A binding site made mostly of helices poses a mixed chemical problem: exposed nonpolar side chains lie among small polar groups and charges, and a partner must suit them all at once. Here the site belongs to the PTS system cellobiose-specific IIA component from Bacillota, and the binder is a nanobody. All structures and outcomes below are computed estimates that await experimental testing.

Target sequence: MKDLELISFQIISAVGSARSLYIEAIQEAKNKNFKRAKSLVEEGSSQFIEGHRAHTKLIQEEANINDISINLLLVHAEDQLMSVDTFKIIAEEFIEIYEKLDYKEIL

Starting binder: QLQLVESGGGLVQAGGSLRLSCTASGSSNAMGWFRQGPGKEREFVAVIVTADGSTYYVDSVKGRFTISRDNAKNTLYLQMNSLKSEDTAVYYCAALVYEDGQFLDYWGKGTRVTVSS

Computed backbone of the complex, before any changes:
């Protein structure tokens, strides 16, 4: 299946799911559920990797075809990919911060 | 196996409205509408992301079509207003599900929309 619109659909879906999982991970860490928070980041990262793979395939197809009839869907897909990398970094930092705060409270 | 069943297609005059429905047998990461006009390749119409409700439209339908989802019924809708002859196509419901480390796409059989002058 080489449909550029289908690939963009896959990217948007993967990124939206990953972003939601990263946001949920932060909430779980806030509630001291650190194992679940880390599991949610891992699941989000797995889905993001598949979206990134679809994006790489799209770039390879575009390089071979100069006629790009891609509209706003592709632009949104690329925006979402950039945004989600930031959300992963933020989620990982918040988990680390909440873990440190929890250890401090124990000591 | 996700099952998708479209309905609501038909014959309508230009300027008229139709509402398409797609009932899904389960949940998905995203759903959307695609269409294929006579002698044309399949093209994207609208997408909704399940997790956050984000929506995306092709330019030619912006302001005329609205995608929505009733999560309780696992049903996707496409409200089509101000229909034009160029909207004549078979409309397909599509869904993406993340399974076994990959995204799998599922497609309905389509529902025909004919817009007459």
């Amino acid at each position: 299946m080489k449909d550029l619109e289908l690939i963009s659909f896959q990217i948007i879906s993967a990124v939206g799911s990953a972003r939601s999982l990263y946001i949920e991970a932060i909430q779980e860490a806030k509630n001291k559920n650190f194992k679940r928070a880390k599991s949610l980041v891992e699941e989000g990262s797995s889905q993001f990797i598949e979206g990134h793979r679809a994006h790489t395939k799209l770039i390879q197809e575009e390089a071979n075809i100069n006629d790009i009839s891609i509209n706003l869907l592709l632009v949104h897909a690329e925006d979402q990919l950039m945004s989600v990398d930031t959300f992963k970094i933020i989620a990982e930092e918040f988990i680390e911060i909440y873990e440190k705060l929890d250890y401090k409270e124990i000591l | 196996q996700l099952q998708l069943v479209e309905s609501g297609g038909g014959l309508v005059q230009a300027g008229g409205s139709l509402r398409l429905s797609c009932t899904a047998s389960g949940s998905s990461n995203a759903m959307g509408w695609f269409r294929q006009g006579p002698g044309k390749e399949r093209e994207f119409v609208a997408v909704i992301v399940t997790a956050d409700g984000s929506t995306y439209y092709v330019d030619s339908v912006k302001g005329r079509f609205t995608i929505s989802r009733d999560n309780a019924k696992n049903t996707l809708y496409l409200q089509m207003n101000s229909l034009k002859s160029e909207d004549t196509a078979v409309y397909y419901c599509a869904a993406l599900v993340y399974e076994d480390g990959q995204f799998l796409d599922y497609w309905g059989k389509g529902t025909r929309v004919t817009v007459s002058s």

Numbering is sequential along each chain, not by an antibody scheme. Replacements are always in the binder, and each design is made from and compared with the reference, the best design so far.

The first design changes leucine 96, which rests against target Phe9 and Gln10, to glutamate. With this replacement, predicted affinity stays about where it was, and the reference is kept. Glu96 retains both contacts and adds target Ser13, so its methylene groups may stand in for leucine.

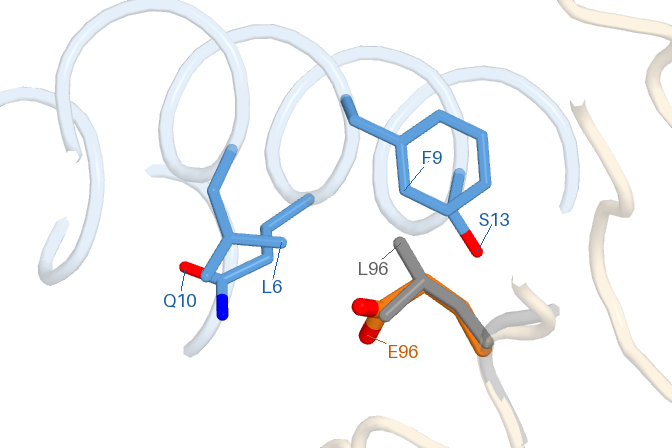
Leucine 96 to glutamate, with the old side chain gray, the new one orange, and target Leu6, Phe9, Gln10 and Ser13 blue. Dashes in these pictures mark polar contacts in a single prediction; only those that persist from model to model count as bonds in the text.

Asparagine 29 to tyrosine replaces a residue hydrogen-bonded to target Ser17 and Gln47. In silico, affinity declines sharply relative to the reference. Tyr29 cannot be placed reliably; the ring may be too large for this polar spot.

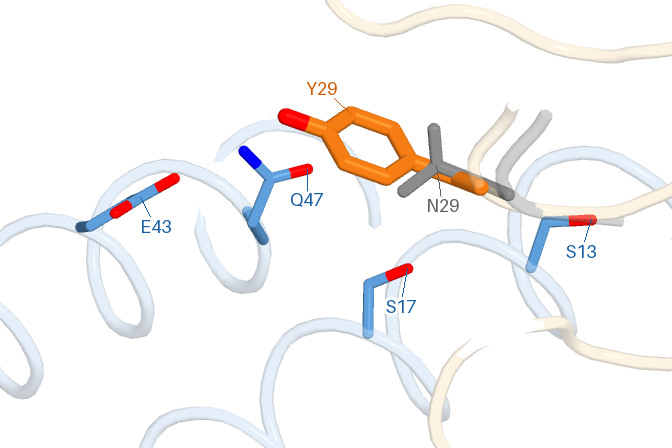
Asparagine 29 to tyrosine, near target Ser17 and Gln47.

Next come tyrosine 98 to phenylalanine, glutamine 102 to glutamate and phenylalanine 103 to tryptophan. The old rings cover target Ser13, Ala14, Ser46, Gln47 and Glu50, while the glutamine grazes Glu50. Through these replacements, predicted affinity holds roughly steady, and none is kept. Hydrogen bonds from binder position 98 to target Ser46 and from Asn29 to target Gln47 disappear, while Trp103 gains one to the Gln47 backbone. Gains and losses may cancel.

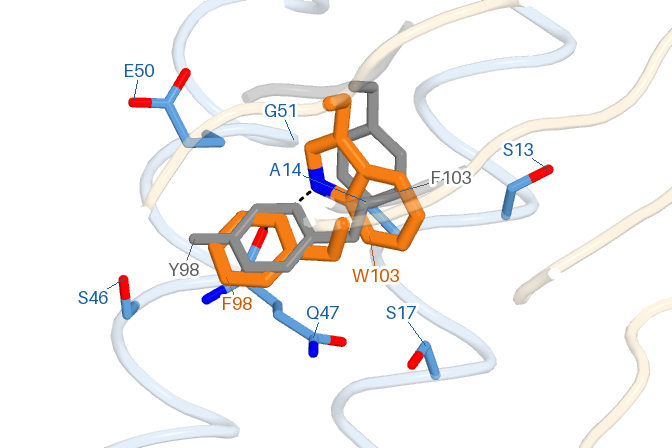
Phenylalanine 103 to tryptophan and tyrosine 98 to phenylalanine, near target Ser46, Gln47 and Glu50.

Aspartate 52 to lysine reverses a charge paired with target Arg19. This binder is expected to bind less avidly than the reference. Its geometry is uncertain, but repulsion between lysine and arginine is plausible.

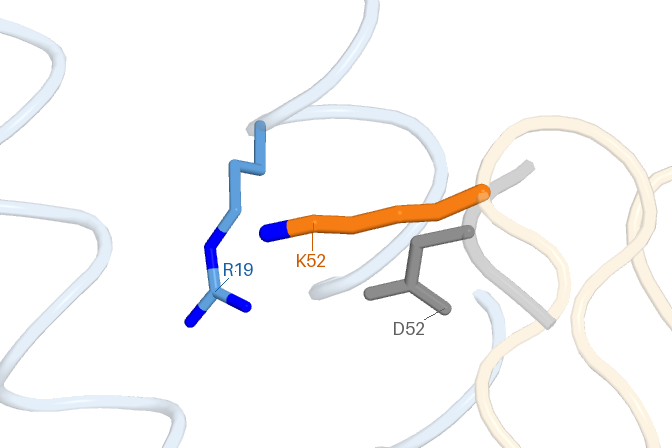
Aspartate 52 to lysine, beside target Arg19.

Asparagine 29 to threonine shortens the partner of target Ser17 and Gln47. For the modelled complex, the change is about affinity-neutral and is not adopted. Thr29 trades the hydrogen bonds for contact with target Ser13, suggesting that compactness matters more than those bonds.

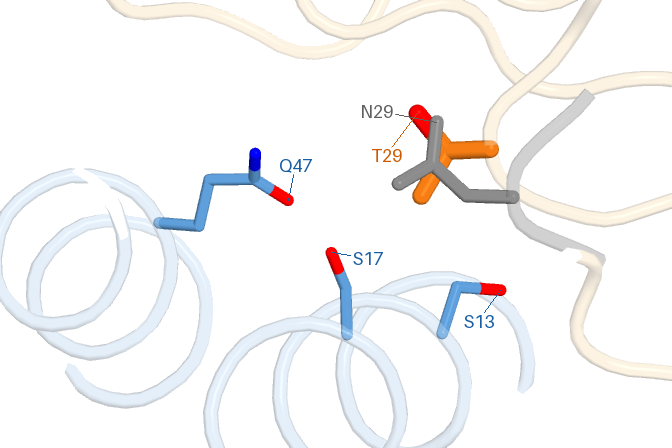
Asparagine 29 to threonine, with target Ser13, Ser17 and Gln47.

Aspartate 105 to isoleucine alters a residue lying against target Leu6. With it, computed affinity falls. Although isoleucine seems a natural neighbor for leucine, no dependable structure emerges to explain the loss.

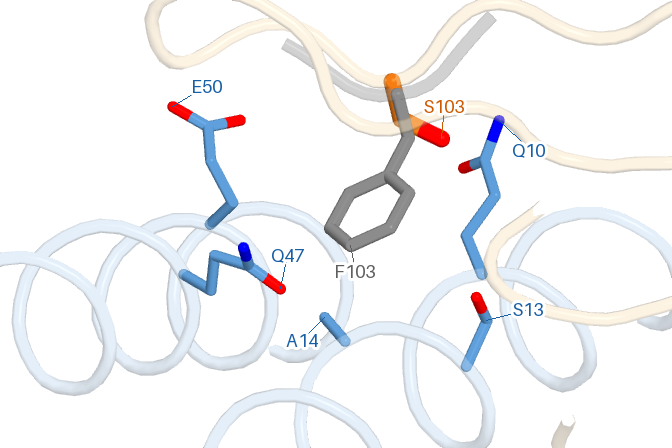
Phenylalanine 103 to serine, near target Ser13, Ala14 and Glu50.

Phenylalanine 103 to serine, tested just before that replacement and against the same reference, removes a ring covering target Ser13, Ala14 and Glu50. In silico, affinity declines. The serine's placement is unresolved, but it probably covers too little surface.

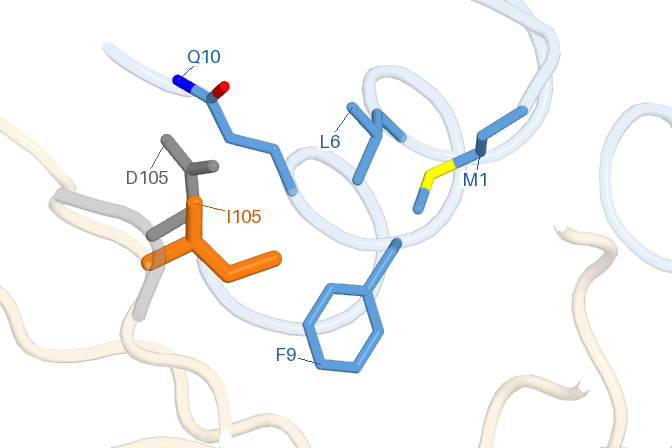
Aspartate 105 to isoleucine, near target Leu6, Phe9 and Gln10.

Glycine 32 to alanine, tyrosine 56 to arginine and alanine 94 to leucine come together. The small residues skim target Phe9, and the tyrosine meets target Ile12, Leu73 and His76. Through this combination, predicted affinity falls steeply, leaving no trustworthy arrangement. Crowding at Phe9 or charge on a largely nonpolar patch could be responsible.

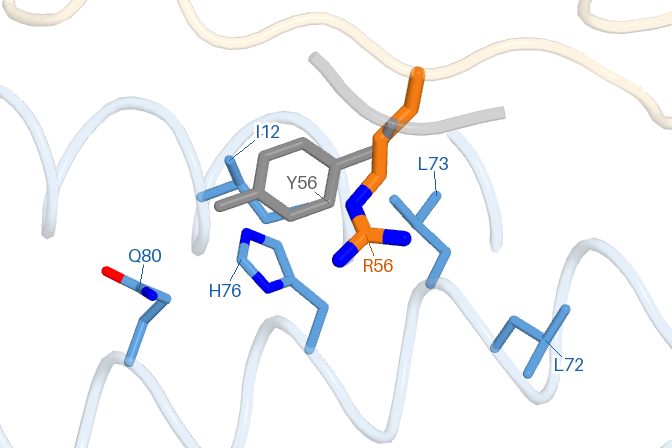
Tyrosine 56 to arginine, with target Ile12, Leu73 and His76.

Asparagine 29 to tryptophan exchanges the amide bonded to target Ser17 and Gln47 for an indole. The binder is expected to bind far less avidly than the reference. No clear geometry results, but tyrosine, threonine and tryptophan together suggest a size limit.

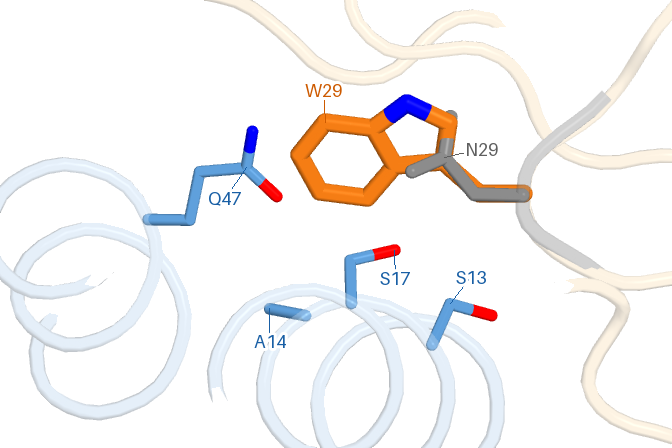
Asparagine 29 to tryptophan, near target Ser13, Ser17 and Gln47.

Tyrosine 98 to phenylalanine now comes alone. The tyrosine lies along target Ser46, Gln47 and Glu50 and hydrogen-bonds to the Ser46 backbone. For the modelled complex, the change enhances affinity, and this design becomes the reference. Phe98 keeps the ring contacts, and binder Phe103 gains target Gln10. Perhaps the hydroxyl's bond does not repay the cost of removing it from water.

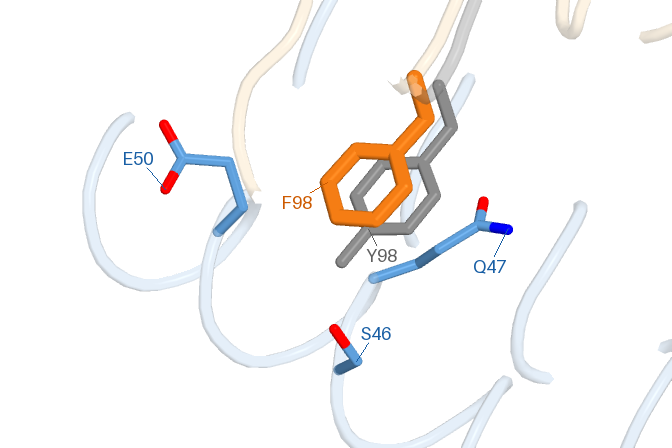
Tyrosine 98 to phenylalanine, against target Ser46, Gln47 and Glu50.

Aspartate 52 to tryptophan changes a residue that, in this reference, only brushes target Gly16 and Arg19. With it, predicted affinity falls. Trp52 leans on Arg19, while binder Phe103 loses target Gln10. A small acid may suit this positive neighborhood even without a steady salt bridge.

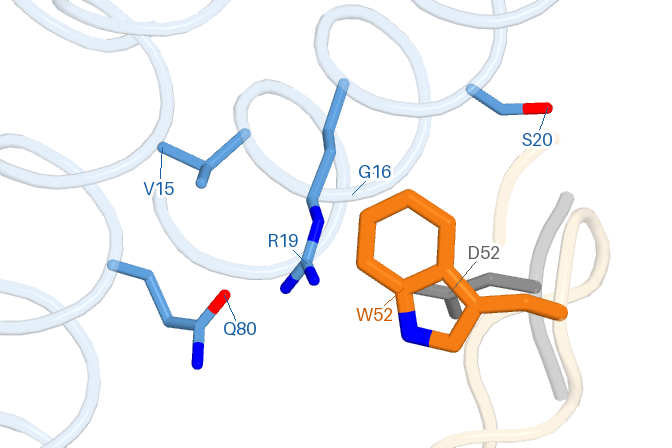
Aspartate 52 to tryptophan, near target Gly16, Arg19 and Ser20.

Another design combines leucine 96 to tyrosine, glycine 101 to glutamate and phenylalanine 103 to tyrosine. On the target, the leucine touches Phe9 and Gln10, the glycine grazes Glu50, and the phenylalanine meets Gln10, Ala14 and Glu50. In silico, affinity drops far below the reference. Without a reliable structure, crowding and repulsion from Glu50 remain guesses.

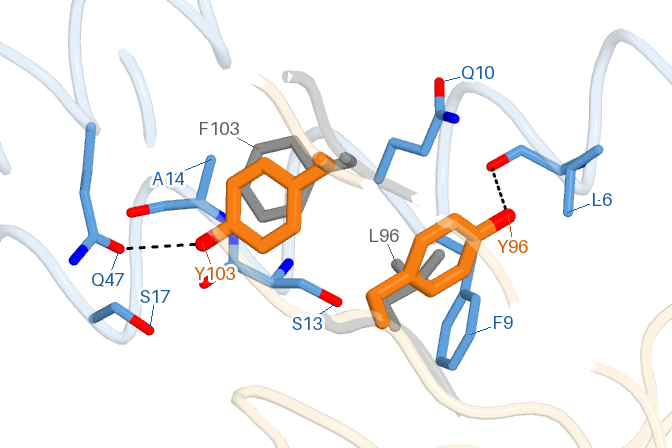
Phenylalanine 103 to tyrosine and leucine 96 to tyrosine, near target Phe9, Gln10 and Ala14.

Leucine 96 to glycine removes the side chain resting on target Phe9 and Gln10. Through this replacement, computed affinity falls. Gly96 scarcely reaches the target, and binder Asn29 and Val49 lose their contacts with target Gln47 and Ile12, respectively. Since glutamate is tolerated, filling this space seems to matter.

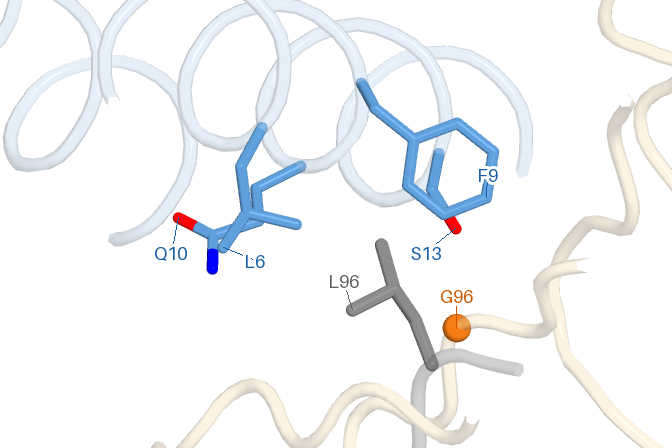
Leucine 96 to glycine, with target Phe9, Gln10 and Ser13.

Tyrosine 56 to threonine takes a ring away from target Ile12, Leu73 and His76. The binder is expected to bind about as avidly as the reference, which stays. Thr56 retains only Ile12, which binder Val47 now also touches, possibly compensating.

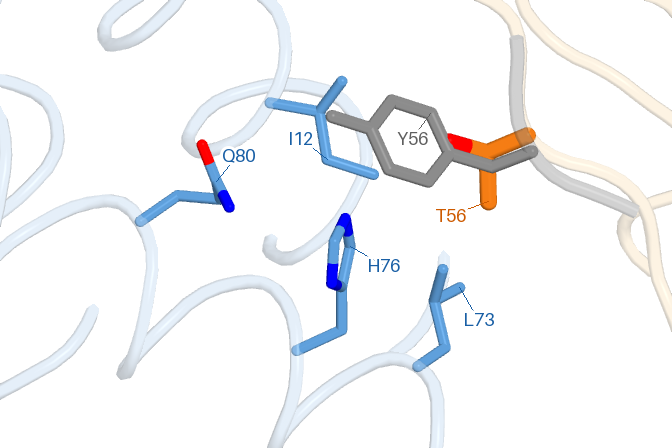
Tyrosine 56 to threonine, near target Ile12, Leu73 and His76.

Alanine 51 to valine, alanine 94 to serine and glycine 101 to tyrosine alter light contacts: the first with target Gly16, Ser17 and Ser20, the others with target Phe9 and Glu50, respectively. For the modelled complex, the combination greatly reduces affinity. The new residues have no dependable placement, and their effects cannot be separated.

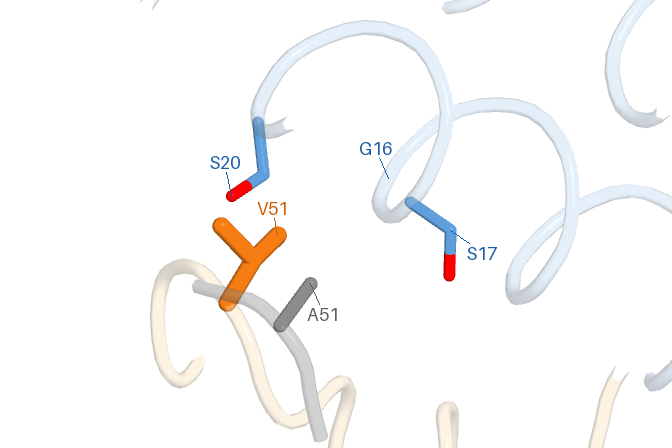
Alanine 51 to valine, beside target Gly16, Ser17 and Ser20.

Alanine 51 to arginine lengthens the side chain skimming target Gly16, Ser17 and Ser20. With it, predicted affinity rises, and the design becomes the reference. Arg51 lies along target Ser20 and Leu21 and forms a salt bridge with Glu24. Its long stem probably delivers the charge to a partner beyond alanine's reach.

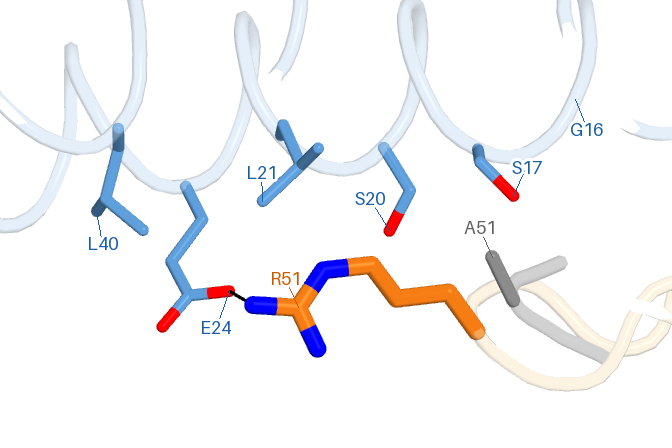
Alanine 51 to arginine, with target Ser20, Leu21 and Glu24.

Arginine 51 to asparagine, aspartate 52 to leucine and tyrosine 56 to phenylalanine follow. The charged residues pair with target Glu24 and Arg19, and the tyrosine touches target Ile12 and His76. In silico, affinity declines sharply. Phe56 keeps those contacts and adds target Leu73, while Leu52 meets target Ser20 and Asn51 hardly reaches it. Losing both salt bridges is a likely cause.

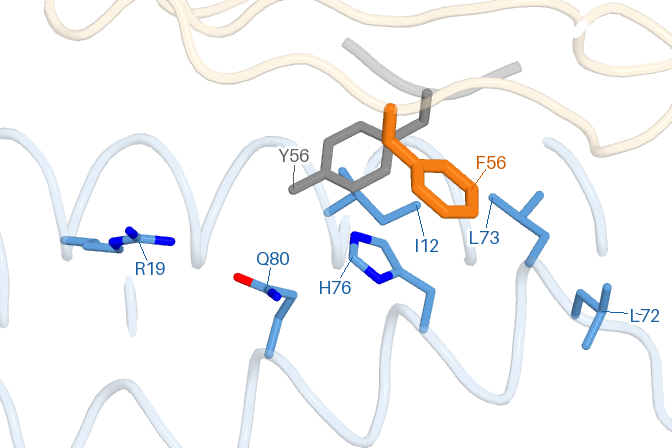
Tyrosine 56 to phenylalanine, near target Ile12, Leu73 and His76.

Valine 49 to isoleucine joins leucine 96 to glutamate and phenylalanine 103 to tryptophan. On the target, the valine touches Ile12 and Gly16, the leucine Phe9 and Gln10, and the phenylalanine Gln10, Ser13, Ala14 and Glu50. Through these replacements, predicted affinity rises, and all enter the reference. Ile49 meets target Ser13 and Gly16, and Glu96 target Phe9 and Ser13. Trp103 covers target Ala14, Gln47 and Glu50 and hydrogen-bonds to the Gln47 backbone, while binder Asp52 loses its salt bridge. The indole's bond and rearranged packing may both help, but no single replacement can be credited.

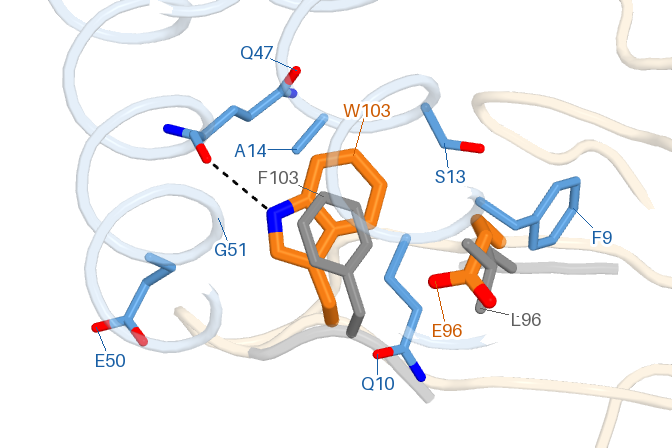
Phenylalanine 103 to tryptophan and leucine 96 to glutamate, near target Phe9, Ser13 and Gln47.

Phenylalanine 98 to glutamate replaces the ring spanning target Ser46, Gln47 and Glu50. This binder is expected to bind less avidly than the reference. Glu98 keeps only Gln47, so lost coverage, perhaps with repulsion from Glu50, may explain the decline.

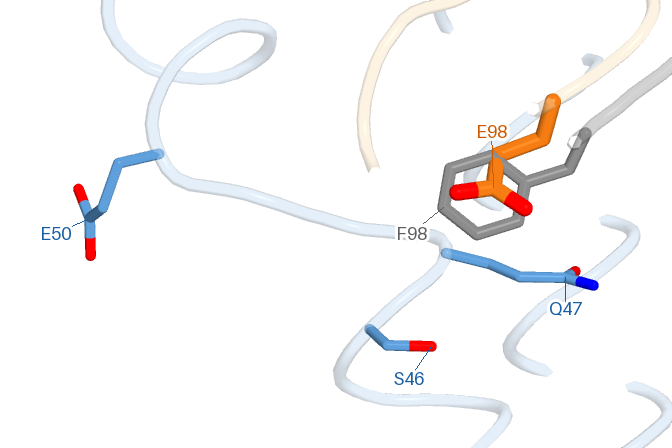
Phenylalanine 98 to glutamate, with target Ser46, Gln47 and Glu50.

The best design carries valine 49 to isoleucine, alanine 51 to arginine, leucine 96 to glutamate, tyrosine 98 to phenylalanine and phenylalanine 103 to tryptophan. It is predicted to bind far better than the start, with moderate confidence in the modelled interface.

Final binder: QLQLVESGGGLVQAGGSLRLSCTASGSSNAMGWFRQGPGKEREFVAVIITRDGSTYYVDSVKGRFTISRDNAKNTLYLQMNSLKSEDTAVYYCAAEVFEDGQWLDYWGKGTRVTVSS

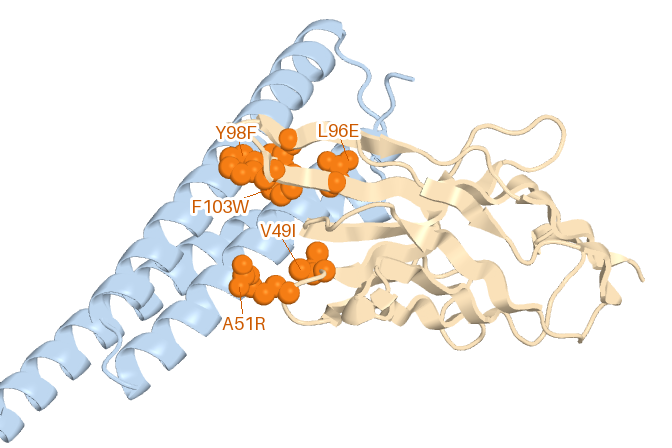
The final complex, with the target pale blue, the binder pale orange and side chains differing from the start as orange spheres.

The predictions favor a binder that surrounds target Phe9, here with Phe34, Phe44, Val47, Ala94 and a medium-sized side chain at position 96. They favor aromatic rings at binder positions 98 and 103 over target Gln47 and Glu50, and a long positive side chain at 51 reaching target Glu24. Binder position 29 does best when compact and polar, and aspartate remains preferred at 52 and 105, while 56 tolerates threonine. The changes to avoid in the binder are large rings at 29, lysine or tryptophan at 52, isoleucine at 105, glutamate at 98 and very small residues at 96 or 103.